Scientist: What is the target?

Colleague: A gamma-glutamylcyclotransferase family protein from Calditerrivibrio nitroreducens. Its site combines helices and loops, mixing aromatic and aliphatic side chains with acidic ones. All structures and binding outcomes here are computed, not measured.

Scientist: The target sequence is: MKGALDTVEETKEKIFVYGTLKKGKQFNYLLSKAKFIGDAETVERYSLYFDGIPYLVKSDEVSYVKGEVYDIDSEMLKMIDAFEDHPNYYVREKIKVKLTGGDILSVWAYFFPEKRGKLIETGEY

The starting design, a 63-residue minibinder, is: MTDEEKIEIVIELREIIKEFSRVTGIPIQELLEYAFTLMEEENISYEEAKEIFEKKYEEYKNQ

In silico complex, binder last:
Amino acid sequence: MKGALDTVEETKEKIFVYGTLKKGKQFNYLLSKAKFIGDAETVERYSLYFDGIPYLVKSDEVSYVKGEVYDIDSEMLKMIDAFEDHPNYYVREKIKVKLTGGDILSVWAYFFPEKRGKLIETGEY
Amino acid sequence: MTDEEKIEIVIELREIIKEFSRVTGIPIQELLEYAFTLMEEENISYEEAKEIFEKKYEEYKNQ
Repeated sequence: MKGALDTVEETKEKIFVYGTLKKGKQFNYLLSKAKFIGDAETVERYSLYFDGIPYLVKSDEVSYVKGEVYDIDSEMLKMIDAFEDHPNYYVREKIKVKLTGGDILSVWAYFFPEKRGKLIETGEY
Repeated sequence: MTDEEKIEIVIELREIIKEFSRVTGIPIQELLEYAFTLMEEENISYEEAKEIFEKKYEEYKNQ
């Protein structure tokens, strides 16, 4: 008989969050059961906009975007997808991010297809 | 509310507000934030919050 540790932990995904899911932001509680891995920034440059909520956009390549990496299971990924209204609003893609300690990880990040709102030149929301 | 209670409400409430979000262009996140403000700060029950969104959707459809 498998224990609880053997059933869920085997399907881990990593997500990079840069907006309302970050520590101290209004929806971080959605990650309350996720394992925080560390602060990170994107390896490639993107552009981060704000219009009520932040929008990560591939075009313009303004900044290395700063955020946080979490380990999540498949159930939590489904819930976050629904929260982000993926793929109808944000579209997630795998990207490379660099943890504060220097490790580079392949992680999911949610992109918006076009710029919306005001540019956050620093890349940090 | 506990984080578990909030998560359950997010899962259920998003289905109710999804269509309103789609037709208005208001992100689901902003509508959820408004709903939690009603429940936590104005002591509106979850069922009352659902009714508020249903009424707003009907009002929007009639514009």

How do they meet?

Colleague: The binder's first helix lies along target Y29, L30, M79 and A82. Its second helix meets target Q26, F27, I53 and F83, with binder Q29 hydrogen-bonding to target T20 and E84. Each candidate is made from, and compared with, the best design so far, called the reference.

Scientist: Tell me if E30L in the binder compromises binding.

Colleague: It doesn't; predicted binding strengthens, and this becomes the reference. In the second helix, glutamate only grazes target D51, G52 and I53, whereas leucine packs against G52 and I53. Removing a negative charge near D51 may also help.

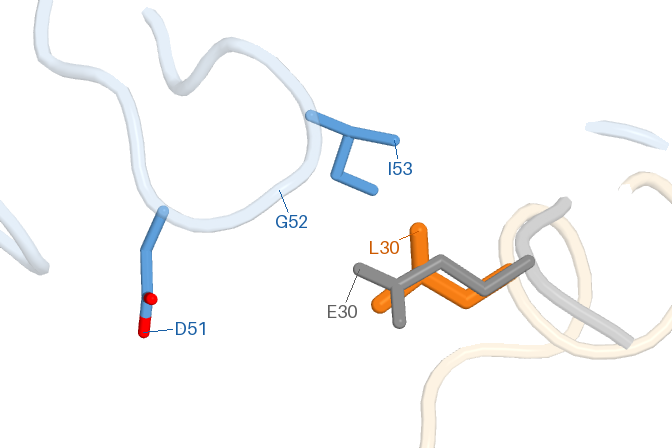
E30L beside target D51, G52 and I53, with the old side chain gray, the new one orange and target residues blue. Each close-up shows one of several predicted models, with close polar atoms joined by dashes; the text follows the consensus of the predictions, so the two can differ.

Scientist: How does L30P fare against the reference?

Colleague: It fares worse in the predictions, so leucine stays. Proline keeps the contact with target I53 but loses G52. Lacking a backbone amide hydrogen, it may also strain the helix.

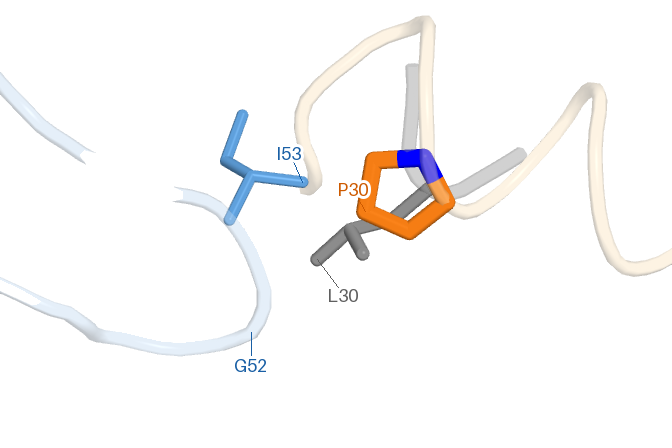
L30P beside target G52 and I53.

Scientist: Characterise the binding outcome of E33M.

Colleague: Greatly improved predicted binding, and a new reference. Glutamate in the second helix hydrogen-bonds to target Q26. Methionine gives up that bond but packs against T20, Q26 and F27, while binder E4 loses its packing on target K33. An uncharged side chain probably suits this partly aromatic surface better.

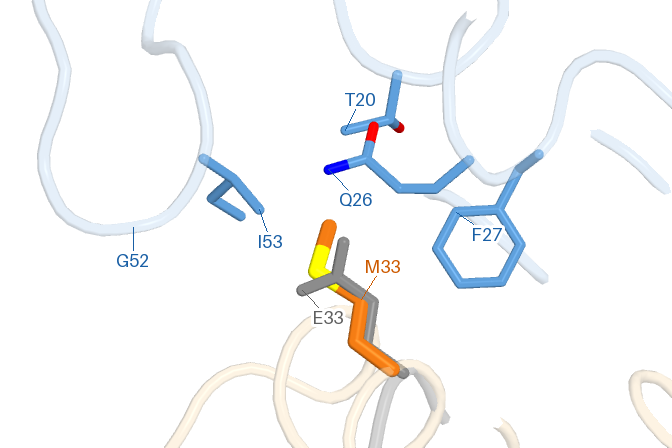
E33M near target T20, Q26 and F27.

Scientist: Estimate whether Q29P improves, impairs or maintains binding.

Colleague: It likely impairs it severely. Glutamine hydrogen-bonds to target T20 and E84 and packs against I53 and F83; proline loses the bonds and only skims the surface. Binder F36 gains target F27, but binder L32 loses it and M33 loses target Q26, suggesting a shifted helix. Glutamine stays.

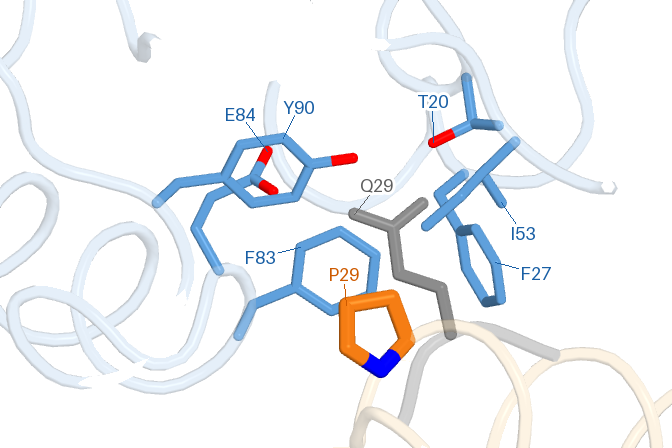
Q29P among target T20, I53, F83 and E84.

Scientist: Does I7A compromise binding?

Colleague: Yes, predicted binding weakens, so isoleucine stays. It rests on target L30 from the first helix, whereas alanine hardly reaches Y29 or L30. The shorter side chain probably leaves this hydrophobic patch poorly covered.

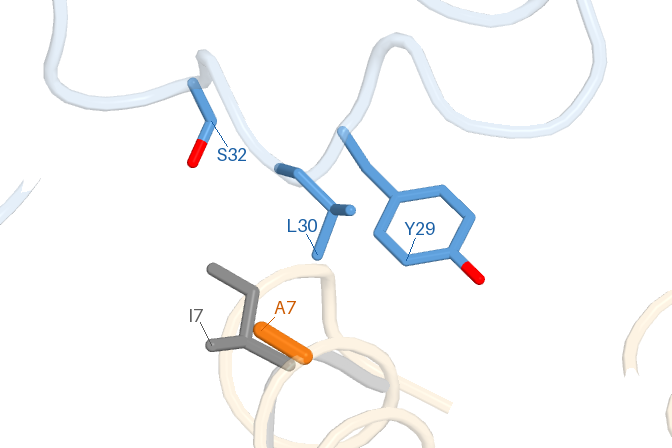
I7A beside target Y29 and L30.

Scientist: Could you briefly compare E4K+K6R+L30G with the reference?

Colleague: It fares about equally in the predictions and is not adopted. Binder position 4 loses its salt bridge to target K33, arginine packs on target Y29 as lysine does, and glycine abandons target G52 and I53. Binder D3 and M33 also lose target S32 and T20, respectively. The contacts don't explain why these losses are tolerated.

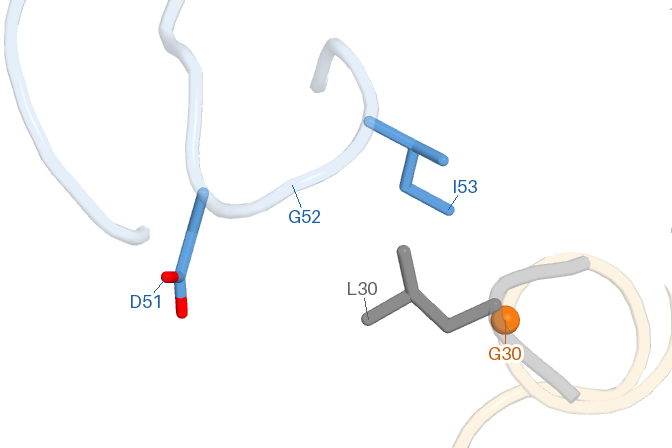
L30G near target D51, G52 and I53.

Scientist: What is the binding outcome of R14L?

Colleague: Essentially unchanged predicted binding, so the reference stands. Arginine in the first helix forms a salt bridge with target D85, packs on A82 and hydrogen-bonds to its backbone. Leucine packs against A82 and F83 instead, and binder M33 loses target T20. Hydrophobic contact seems to offset the lost polar interactions.

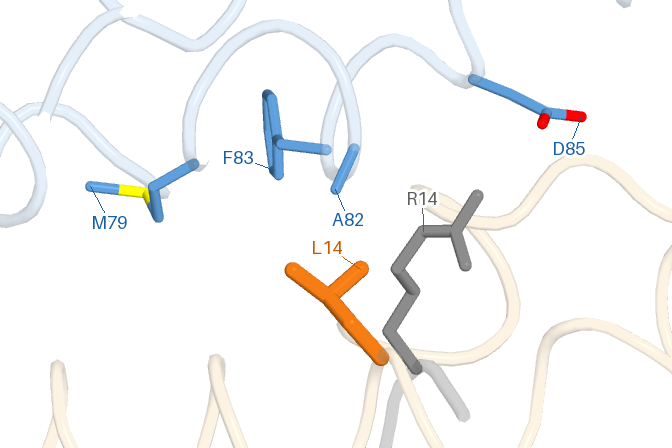
R14L beside target A82, F83 and D85.

Scientist: Would you expect F36I to improve, impair or maintain binding?

Colleague: It likely impairs it severely, so phenylalanine stays. Both side chains only brush target Y29, so the contacts offer no explanation. The ring may support the binder's own packing, or branched isoleucine may sit poorly in the second helix.

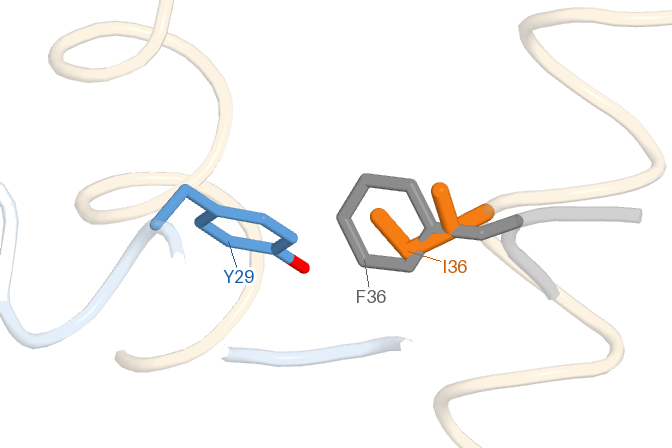
F36I near target Y29.

Scientist: Tell me if K6L+R14A+M33L compromises binding.

Colleague: Yes, predicted binding weakens, and the candidate is dropped. Binder L6 still packs on target Y29, and L33 keeps Q26 and F27 but not T20. Alanine at 14 loses target A82 and D85, although binder R22 picks up D85 and N88. Emptying position 14 is a plausible cause, but the changes come together.

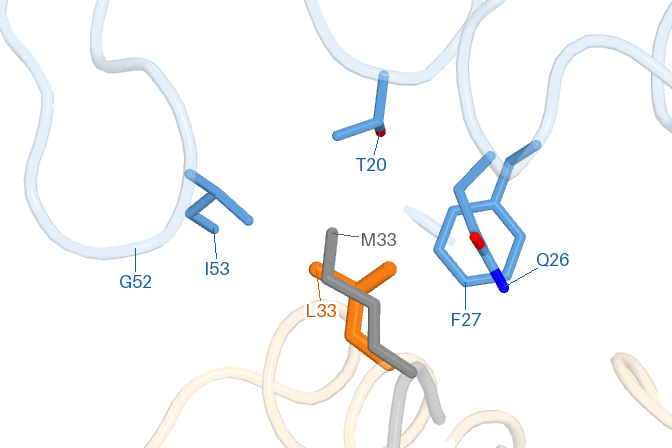
M33L near target T20, Q26 and F27.

Scientist: How does F20V+Q29P+Y34E fare?

Colleague: Far worse in the predictions, so none is kept. Binder positions 20 and 34 make no lasting target contact before or after. Proline packs on target I53 and F83 but loses the hydrogen bonds to T20 and E84, and binder R14 loses its polar links to A82 and D85. Q29P alone is already damaging, so it may suffice here.

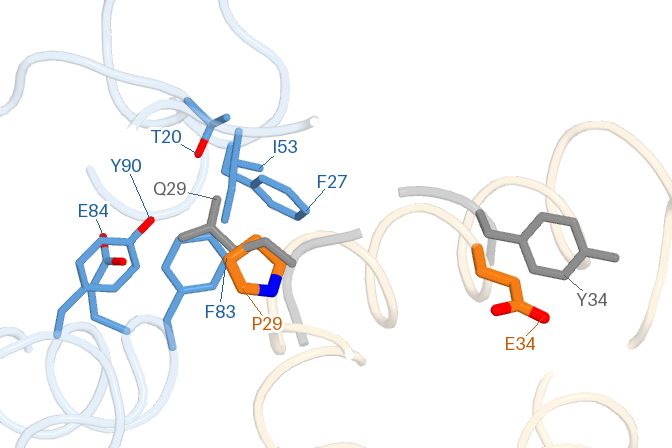
Q29P and Y34E, with target T20, I53, F83 and E84.

Scientist: Characterise the outcome of R14L+K18T+E19L.

Colleague: Improved predicted binding, and all three changes enter the reference. In the first helix, L14 again trades polar interactions for packing on target A82 and F83. T18 newly grazes target D85, while position 19 stays out of contact. Binder R22 gains a salt bridge to D85 and packs on N88, and binder Q29 gains target F27, though binder P27 and M33 lose target Y89 and T20, respectively. R14L alone is neutral, so the gain seems to need one or both of its companions.

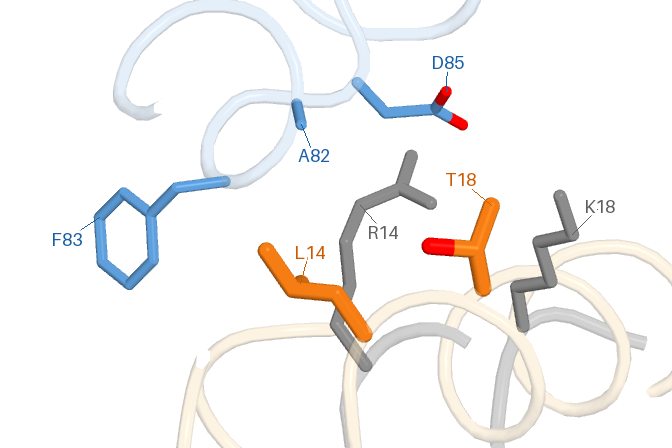
R14L and K18T beside target A82, F83 and D85.

Scientist: Estimate the effect of E4S+K6D+L30G on binding.

Colleague: It likely impairs binding severely and is set aside. Binder position 4 still only grazes target K33, and position 6 still packs on target Y29, while glycine loses target G52 and I53. The earlier combination tolerates L30G, so aspartate at 6 or the altered reference may matter; the contacts cannot settle it.

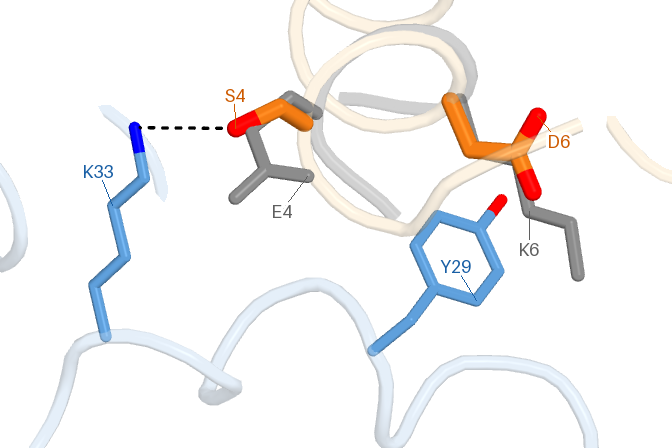
K6D and E4S near target Y29 and K33.

Scientist: Does I11T+I28F+Q29L compromise binding?

Colleague: Yes, severely in the predictions, and the reference stands. There, binder I11 packs on target M79, I28 on D85, and Q29 hydrogen-bonds to T20 and E84. The candidate has no reliable placement, so its contacts are unknown. Leucine cannot make those side-chain hydrogen bonds, but any of the changes could contribute.

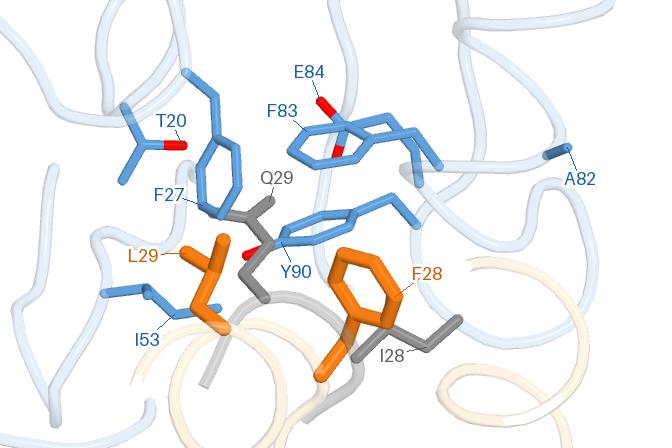
Q29L and I28F laid onto the reference's pose, near target T20, A82, F83 and E84.

Scientist: How does E4R+Q29L+F36Y compare?

Colleague: It fares far worse in the predictions and is dropped. Again the binder cannot be placed with confidence. In the reference, binder E4 and F36 only brush target K33 and Y29, whereas binder Q29 is well engaged. Q29L, shared with the previous candidate, is the natural suspect, though position 36 is sensitive too.

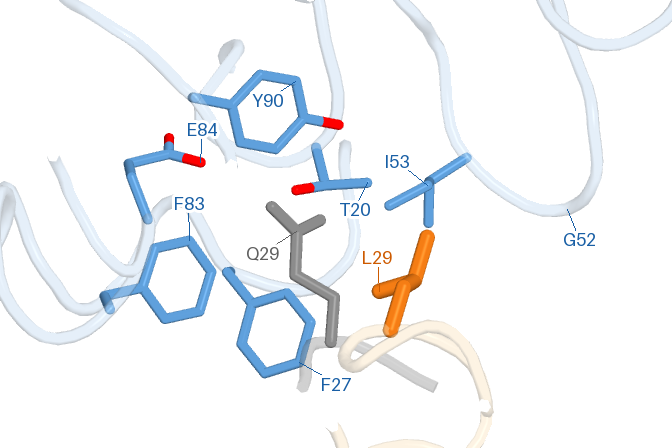
Q29L laid onto the reference's pose, among target T20, F27, F83 and E84.

Scientist: What is the outcome of N43G?

Colleague: Essentially unchanged predicted binding, so asparagine stays. Neither residue makes lasting target contact from this binder loop, and loops often accommodate glycine.

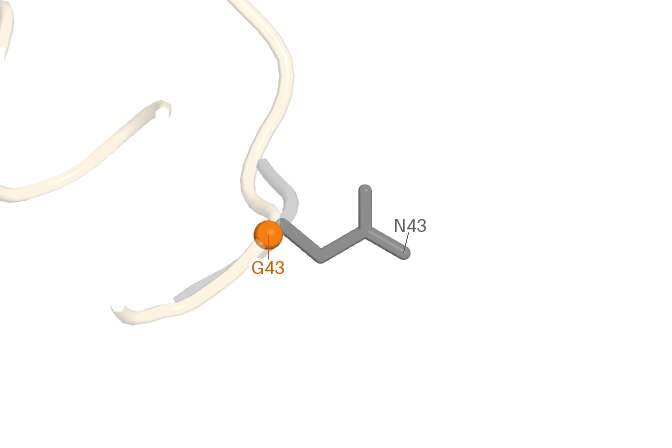
N43G, with no target residue close enough to draw.

Scientist: Estimate whether Q29N improves, impairs or maintains binding.

Colleague: It likely maintains it, and glutamine stays. The shorter asparagine loses the hydrogen bond to target E84 but keeps the one to T20, packing against T20, F27, I53 and F83. Binder P27 regains target Y89. An amide that reaches T20 may be enough.

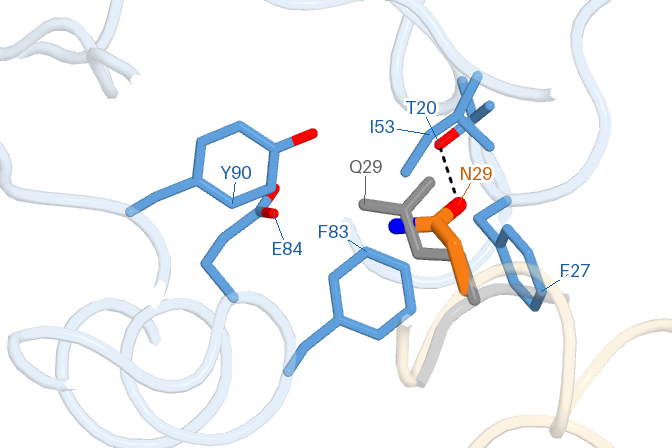
Q29N among target T20, F27, I53, F83 and E84.

Scientist: Tell me if M33L compromises binding.

Colleague: No, predicted binding is intact, though no better, so methionine stays. Leucine packs against target Q26 and F27 just as methionine does. This suggests M33L is not the main problem in K6L+R14A+M33L, although the reference differs.

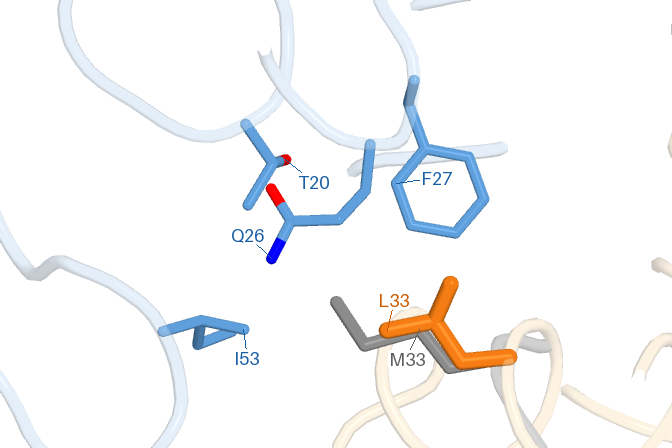
M33L beside target Q26 and F27.

Scientist: How does M33T fare against the reference?

Colleague: About equally in the predictions, so it is not adopted. Threonine loses target F27 but hydrogen-bonds to Q26 and packs against it, while binder L30 loses target G52. Since a small polar residue serves too, E33M may owe more to removing the charge than to covering F27.

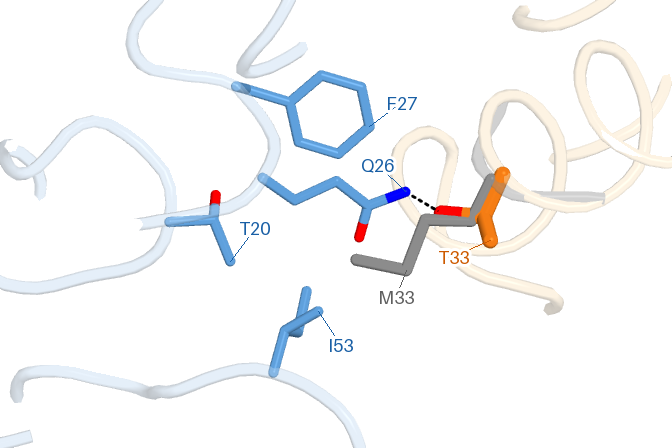
M33T near target Q26 and F27.

Scientist: Characterise the binding outcome of A35G.

Colleague: Essentially unchanged predicted binding, and alanine stays. Neither residue engages the target from this spot in the second helix. Binder L30 again loses target G52, apparently at little cost.

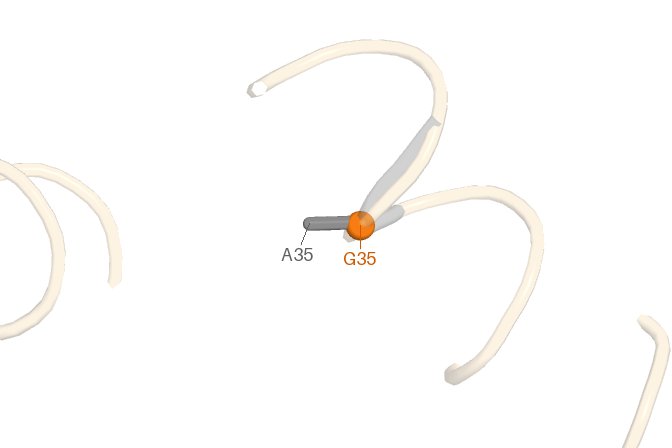
A35G, with no target residue close enough to draw.

Scientist: Which design is best overall?

Colleague: The one carrying R14L+K18T+E19L+E30L+E33M. Its predicted binding is far better than the starting design's, and its interface is modelled with confidence.

Its sequence is: MTDEEKIEIVIELLEIITLFSRVTGIPIQLLLMYAFTLMEEENISYEEAKEIFEKKYEEYKNQ

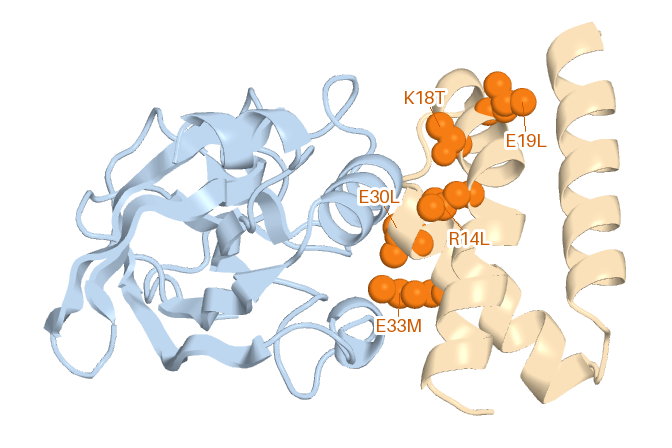
The final complex, with the target pale blue, the binder pale orange and the changed side chains as orange spheres.

Scientist: What does this target want from a binder?

Colleague: The predictions favor a polar anchor surrounded by hydrophobic packing. Binder position 29 wants an amide, glutamine or asparagine, that hydrogen-bonds to target T20. Nearby, leucine at 30 suits target G52 and I53, binder L32 covers target F27 and F83, and position 33 takes uncharged methionine, leucine or threonine against target Q26.

Along the first helix, they favor a substantial hydrophobic side chain at 7, which joins binder V10 against target Y29 and L30, while binder I11 covers target M79. Position 14 accepts arginine or leucine beside target A82. The best design pairs L14 with T18 and L19, and its R22 forms the salt bridge to target D85.

They disfavor glutamate at binder 30 or 33, proline at 29 or 30, alanine at 7 and isoleucine in place of F36, despite how little that ring touches the target. Leucine at 29 also looks risky, though it appears only in combinations.